User: The target is a nitrogen-fixing NifU domain protein from Candidatus Parvarchaeota, possibly just one domain of it.

Target sequence: MEDDKFYELVELYRNPEHYGKLSKYNYSENGYSPSCGDKFSVYLDVENGIVKDASFDGKGCVISTVSLSKLCSFLIGKPLKEIEKMELKDVESLLGIEDISISRVKCATVGLDAVKKVYKEVKGS

Starting minibinder: SDEDLSPAELDAAIADTESTIEISEELLSEVVPDPRIAFYRDGRRFIRRSKRRLRRLRRLRAAA

Backbone model:
Amino acid sequence: MEDDKFYELVELYRNPEHYGKLSKYNYSENGYSPSCGDKFSVYLDVENGIVKDASFDGKGCVISTVSLSKLCSFLIGKPLKEIEKMELKDVESLLGIEDISISRVKCATVGLDAVKKVYKEVKGS
Amino acid sequence: SDEDLSPAELDAAIADTESTIEISEELLSEVVPDPRIAFYRDGRRFIRRSKRRLRRLRRLRAAA
């Protein structure tokens, strides 16, 4: 069972779900982690506070890539405001990983931080 | 079976297994390295199996 989850993440890194710029989106933000060298963009189609679609592109480590893919899958169909209180532990739950090493925390949260910036933009508009 | 693979299929399987090991080792390096943690233990087991298969594939390719 844990072998299946480990392999799932390896395959997700190879073929990330929700990878590529959306054809229709109204918000985008960059995510950057200097410690990991990650550089990603996220794209959201937000209508009436609901995430209709989500995607990302860019380059980074395994954790950052799979966390972005899982985060996009999680958000679609949900109120964007749910991002406001999400933290590292929620990302770990999405991945099925018990303890991400301290040196990789910023890699794991790069997507979460970018989507929180989108939420601030949505609130301010 | 690996023994039934053509030389081209062996080359592809070798490349795929090498890639799987590289990605798996990077993923495992990003978590706490504690064998009491299931994800870490299971990842180590997966990598060992993958390395064993890679050695078998390379032997078959050398003999082909």

Advisor: All structures and outcomes here are computed predictions, with no experimental check.

User: Is methionine in place of the binder's Arg49 an upgrade?

Advisor: No, it is predicted to be more of a sidegrade. Arg49, on the second helix, forms a salt bridge with the target's Asp3, while methionine finds no lasting partner. That bridge seems dispensable, and the parent stays.

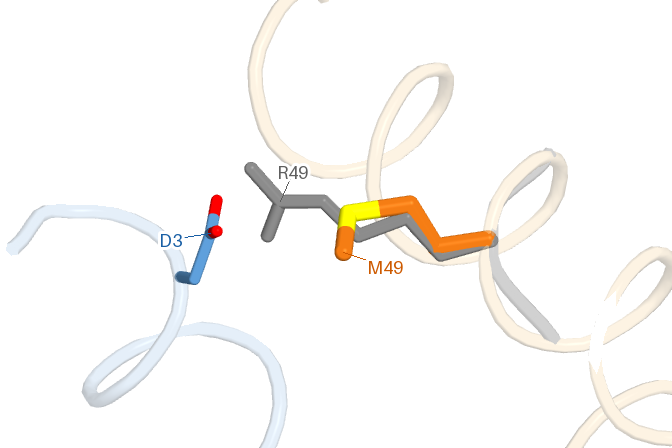
Methionine in place of Arg49 near Asp3, with the old side chain gray, the new one orange and target residues blue. In every panel, a dashed line is a polar contact in that particular model; a bond that most other predictions lack is treated as absent in the text.

User: If the binder carried glutamine in place of Glu30, would binding get stronger?

Advisor: No, predicted binding stays about the same. At this first-helix position, both residues touch the target's Ile63 and Arg104 and hydrogen-bond to Ile63's backbone and to Ser101. Glutamine drops a contact with the target's Cys61, but neither that nor the charge appears important. Glu30 stays.

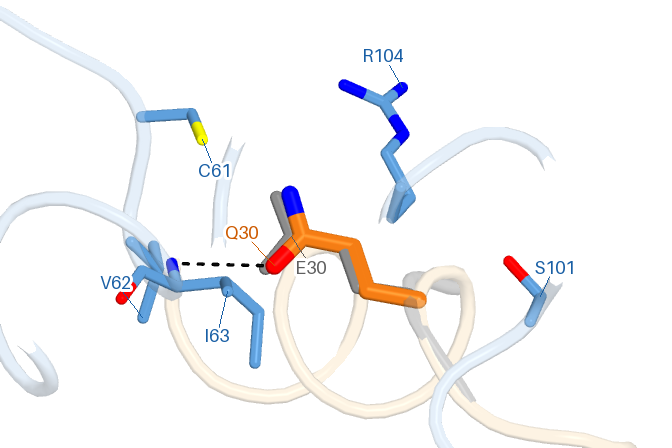
Glutamine in place of Glu30, with the target's Cys61, Val62, Ile63, Ser101 and Arg104.

User: Characterise the outcome of arginine in place of Ala15.

Advisor: Unchanged binding is predicted. Neither residue makes steady contact with the target from this spot on the first helix, so the parent stands.

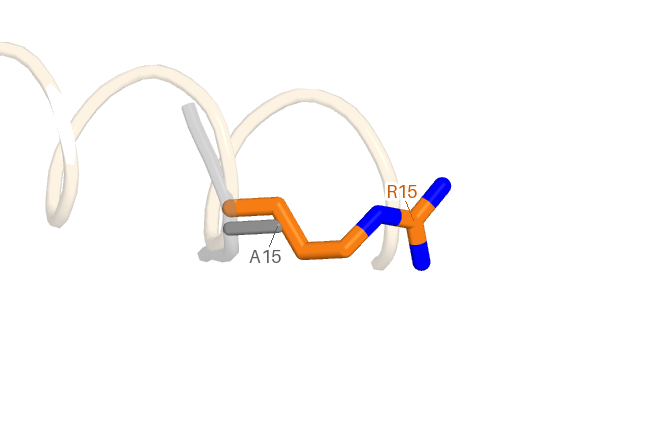
Arginine in place of Ala15, with no target residue close enough to draw.

User: Would arginine in place of Ile37 make a stronger or weaker binder?

Advisor: Stronger, by prediction. Ile37, in the loop between the binder's helices, rests against the target's Glu98 and Asp99. Arginine still touches Glu98 and forms a salt bridge with Asp99, while the backbone of the binder's Phe39 gains a hydrogen bond to Glu98. A polar residue plausibly suits this acidic patch better. This mutant becomes the parent.

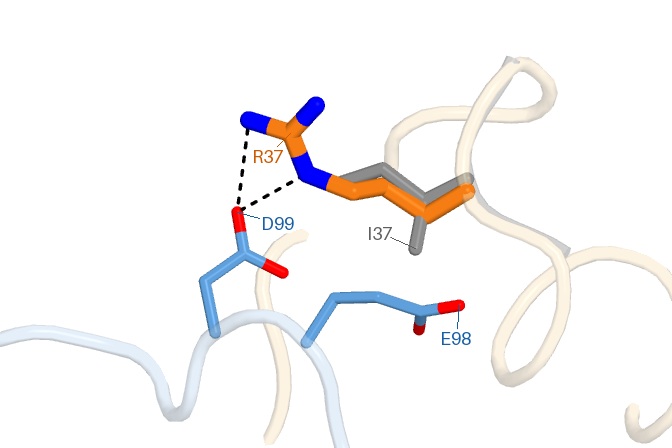
Arginine in place of Ile37, with the target's Glu98 and Asp99.

User: Is proline in place of Phe46 an upgrade?

Advisor: No, a predicted downgrade. Phe46 lies against the target's Phe6 and Tyr7. Proline touches both, plus Asp3, and adds a backbone hydrogen bond to Tyr7, but it removes an aromatic ring and probably strains the second helix. The binder's Leu28 also loses Phe6, and hydrogen bonds to the target's Ser101 and Glu98 disappear. Phe46 stays.

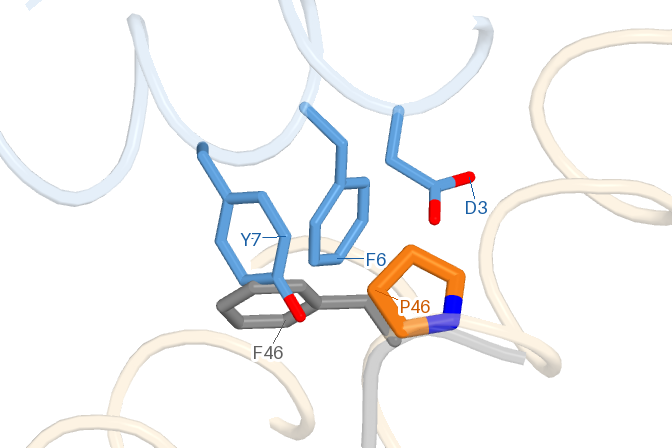
Proline in place of Phe46, with the target's Asp3, Phe6 and Tyr7.

User: Would serine in place of Val32 strengthen binding?

Advisor: No, it is expected to stay about level. This loop residue pairs backbone to backbone with the target's Asp99. Serine keeps that pairing and adds hydrogen bonds to Asp99, but the binder's Arg37 loses its salt bridge there. The effects may cancel, and Val32 stays.

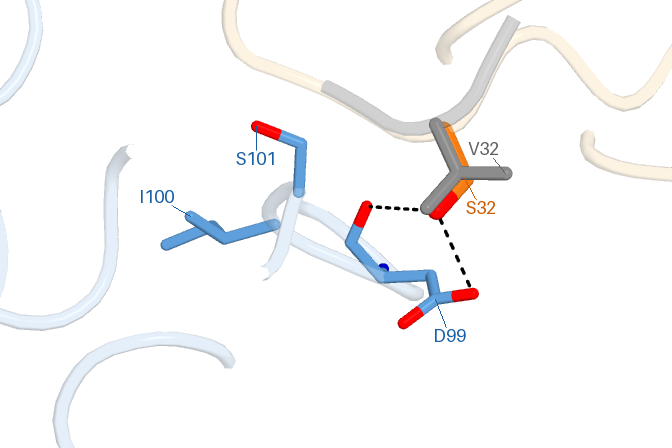
Serine in place of Val32, with the target's Asp99, Ile100 and Ser101.

User: What is the outcome of valine in place of Glu26?

Advisor: Predicted binding is unchanged. Glu26, on the first helix, touches the target's Val62 and hydrogen-bonds to its backbone. Valine keeps only the packing, which suggests the bond is optional. The parent stands.

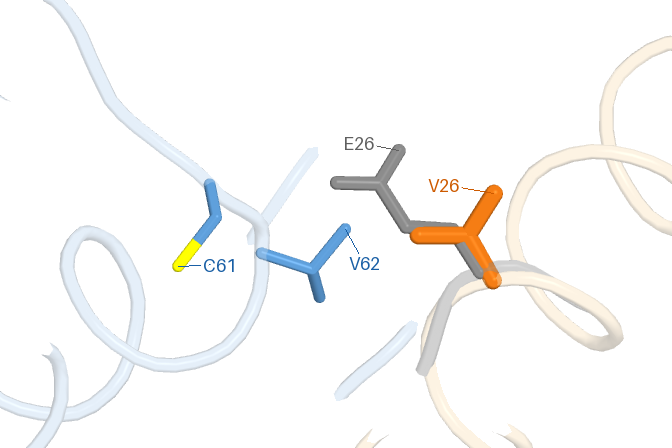
Valine in place of Glu26, with the target's Cys61 and Val62.

User: With serine in place of Glu30, is the binder stronger or weaker?

Advisor: Stronger, in the predictions. Serine gives up the hydrogen bond to the target's Ile63 backbone but still touches Ile63 and Arg104 and keeps the backbone bonds to Ser101. The binder's Ile23 gains contact with the target's Val62, while its Ser19, Leu27 and Arg45 each lose an interaction. These contacts don't explain the gain, though a small side chain may fit more easily. This is the new parent.

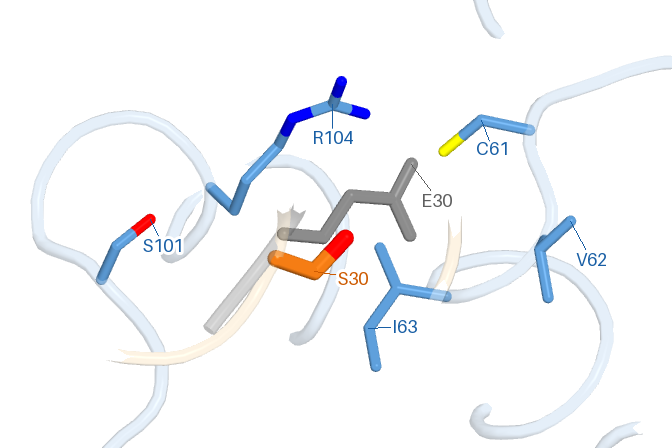
Serine in place of Glu30, with the target's Cys61, Val62, Ile63, Ser101 and Arg104.

User: Is glutamine in place of Ser30 an upgrade?

Advisor: No, it is modelled as a downgrade. Glutamine restores the hydrogen bond to the target's Ile63 backbone, and the binder's Leu27 touches Ile63 again. Both glutamate and glutamine make that bond yet trail serine, so their length may cost more than the bond returns. Ser30 stays.

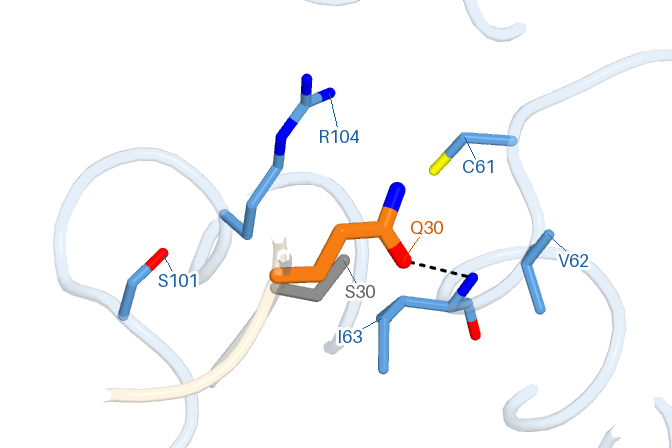
Glutamine in place of Ser30, with the target's Cys61, Val62, Ile63, Ser101 and Arg104.

User: Would binding get stronger with proline in place of Ser30?

Advisor: No, it is predicted to weaken sharply. Proline keeps serine's contacts, but the binder's neighbouring Val31 loses the target's Ile97. The rigid ring may distort the turn from helix into loop, so compactness alone seems insufficient. The parent stands.

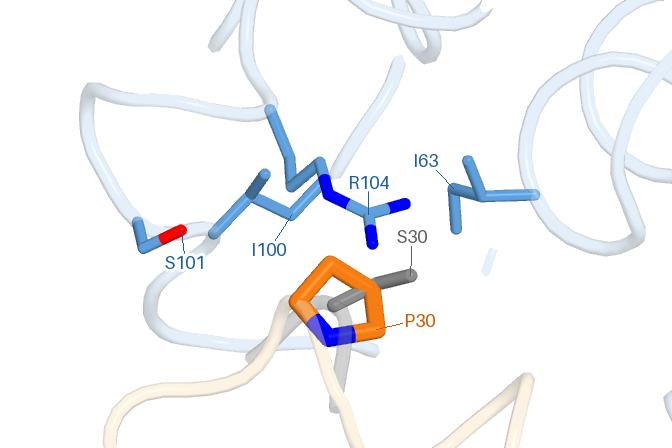
Proline in place of Ser30, with the target's Ile63, Ile100, Ser101 and Arg104.

User: Characterise glutamate in place of Ser19, isoleucine in place of Thr20 and threonine in place of Arg37, together.

Advisor: Improved binding is predicted. On the first helix, Ser19 only grazes the target's Arg14, whereas glutamate forms a salt bridge with it. Isoleucine replaces Thr20's hydrogen bond to Arg14 with packing, which suits arginine's long hydrocarbon stem. In the loop, threonine trades the salt bridge with the target's Asp99 for contact with Glu98. No single change can be credited, and all three enter the parent.

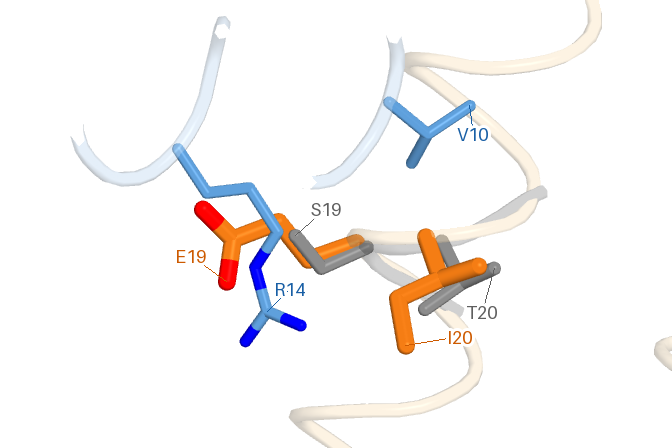
Isoleucine in place of Thr20 and glutamate in place of Ser19, with the target's Val10 and Arg14.

User: Does phenylalanine in place of Val31 give a stronger or weaker binder?

Advisor: Much weaker, by prediction. Val31 nestles against the target's Ile97. Phenylalanine also reaches Ile63 and Ile100, but the binder's Thr37 and Ala38 both lose their hold on the target's Glu98. The bulky ring probably displaces the loop. Val31 stays.

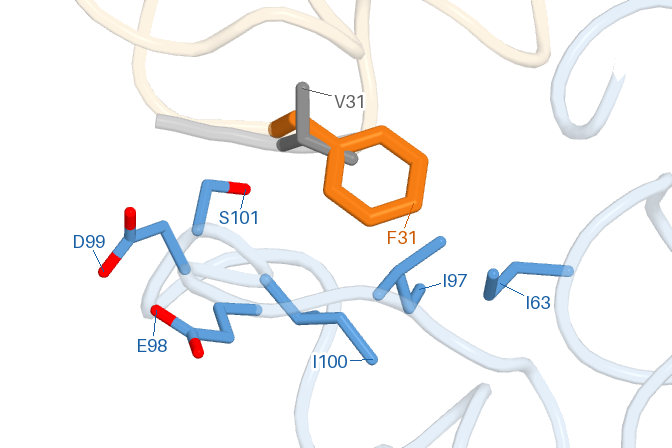
Phenylalanine in place of Val31, with the target's Ile63 and Ile97 through Ser101.

User: Is alanine in place of Val32 an upgrade?

Advisor: No, a predicted sidegrade. Alanine keeps the packing and backbone pairing with the target's Asp99, though the binder's Ala38 loses its bond to Glu98. With valine, serine and alanine comparable, the backbone seems to do the work here. The parent stands.

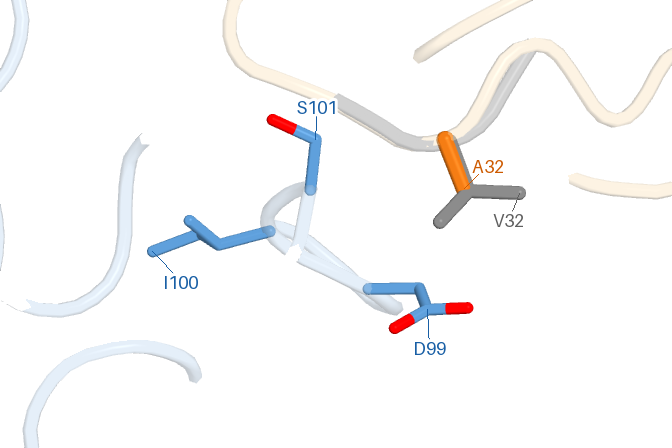
Alanine in place of Val32, with the target's Asp99, Ile100 and Ser101.

User: Would tryptophan in place of Ser30 strengthen binding?

Advisor: No, predicted binding falls steeply. Tryptophan keeps serine's contacts and adds the target's Cys61 and Val62. The binder's Arg49 gains a salt bridge with the target's Glu2, while its Ala38 loses the bond to Glu98. Crowding is a likely cause, consistent with serine outdoing the longer residues. Ser30 stays.

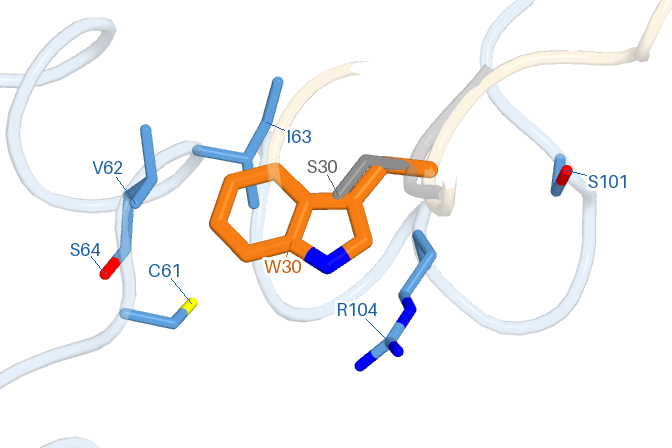
Tryptophan in place of Ser30, with the target's Cys61 through Ser64, Ser101 and Arg104.

User: What is the outcome of combining tryptophan in place of Glu19, histidine in place of Val31 and isoleucine in place of Gly43?

Advisor: Greatly impaired binding is predicted. Tryptophan swaps the salt bridge with the target's Arg14 for packing on Tyr13 and Arg14. Histidine leaves the target's Ile97 and hydrogen-bonds to Asp99's backbone. Isoleucine, on the second helix, meets the target's Phe6, which glycine hardly reaches. The binder's Ile20 and Ile23 also slip off Arg14. Losing a charge pair and a hydrophobic contact could both hurt, but the blame can't be divided. None is kept.

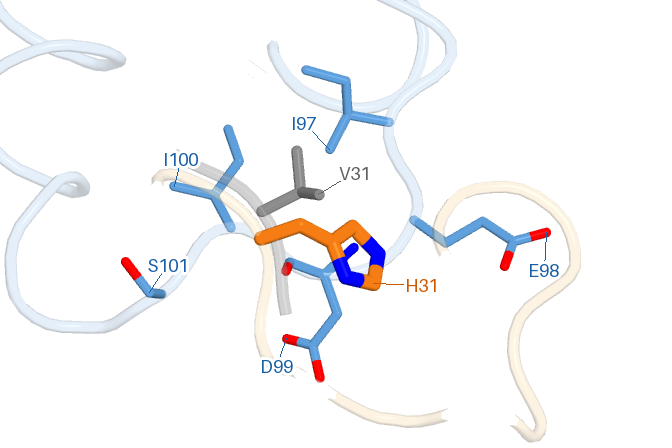
Histidine in place of Val31, with the target's Ile97 through Ser101.

User: Is the binder stronger or weaker with methionine in place of Phe39?

Advisor: Neither; it is predicted to be comparable. Phe39, on the second helix, sits against the target's Phe6, Leu9 and Ile97. Methionine exchanges Leu9 for Lys5 and Gly96 and keeps the backbone bond to Glu98. A sizeable hydrophobic side chain seems enough, aromatic or not. Phe39 stays.

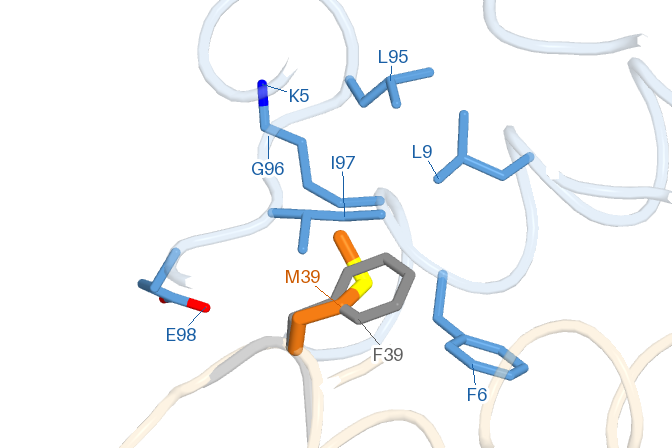
Methionine in place of Phe39, with the target's Lys5, Phe6, Leu9 and Leu95 through Glu98.

User: Is glutamine in place of Arg45 an upgrade?

Advisor: No, the predictions make it a sidegrade. In this parent, Arg45 on the second helix only brushes the target's Asp3, so little is lost when glutamine makes no steady contact. The parent stands.

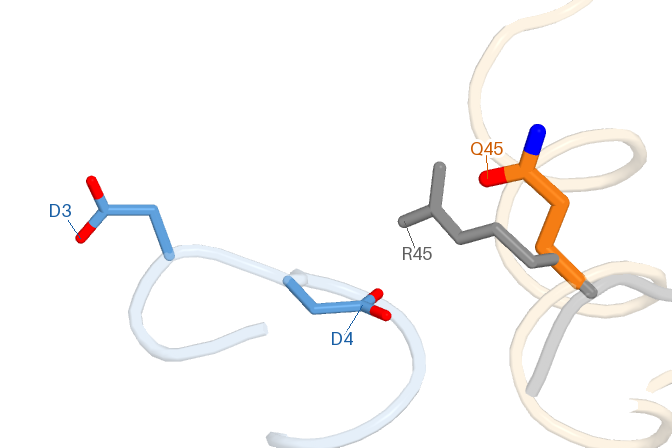
Glutamine in place of Arg45, with the target's Asp3 and Asp4.

User: Would alanine in place of Leu28 make binding stronger?

Advisor: No, it is expected to stay about the same. Alanine still reaches the target's Phe6 from the first helix, and the binder's Leu27 gains contact with Ile63. Leucine's extra bulk appears unnecessary, but the parent stays.

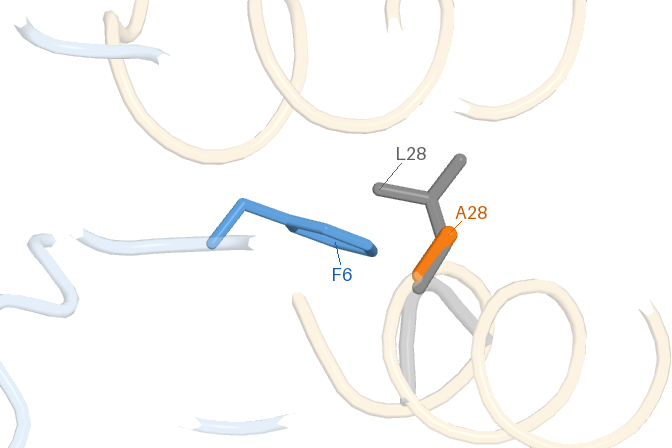
Alanine in place of Leu28, with the target's Phe6.

User: Characterise leucine in place of Gly43.

Advisor: Unchanged binding is predicted. Leucine packs against the target's Phe6, but the binder's Ser24 and Leu27 lose touch with that ring, and other first-helix contacts shift. It seems to redistribute packing without a net gain. Gly43 stays.

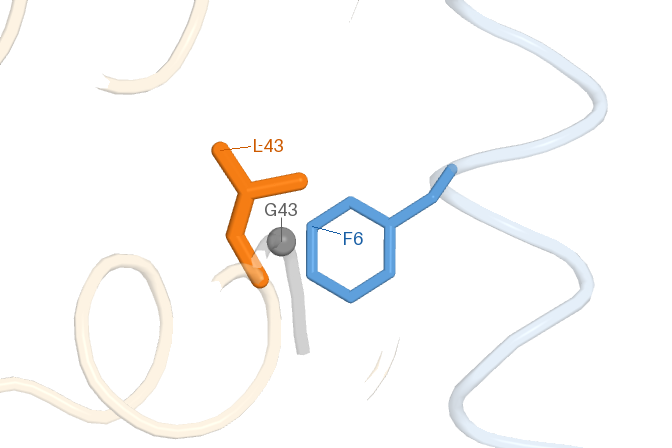
Leucine in place of Gly43, with the target's Phe6.

User: Which design is best overall, and what does this target want?

Advisor: The best carries Glu19, Ile20, Ser30 and Thr37. It is predicted to bind far better than the start, with a confidently modelled interface.

Its sequence: SDEDLSPAELDAAIADTEEIIEISEELLSSVVPDPRTAFYRDGRRFIRRSKRRLRRLRRLRAAA

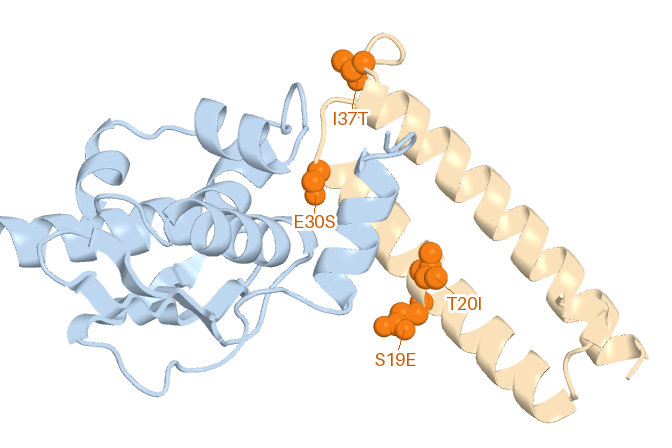
The final complex, with the target pale blue, the binder pale orange and side chains that differ from the start as orange spheres.

The predictions favor hydrophobic cover for the target's Phe6, Tyr7, Leu9, Val10, Val62 and Ile97, supplied by the binder's Ile23, Leu27, Val31, Phe39 and Phe46, with methionine acceptable at 39. Around the target's Arg14, the best design places acidic Asp16 and Glu19 beside nonpolar Ile20, though their separate contributions are untested.

They also favor small serine at binder position 30, compact valine at 31 and a polar residue at 37, with the backbones of 30, 32, 38 and 39 bonding to the target's Ser101, Asp99 and Glu98. Binder positions 15, 26, 28, 32, 45 and 49 tolerate the changes tried, as does 43 with leucine. The predictions argue against proline at 30 or 46 and large rings at 30 or 31, even where those add contacts.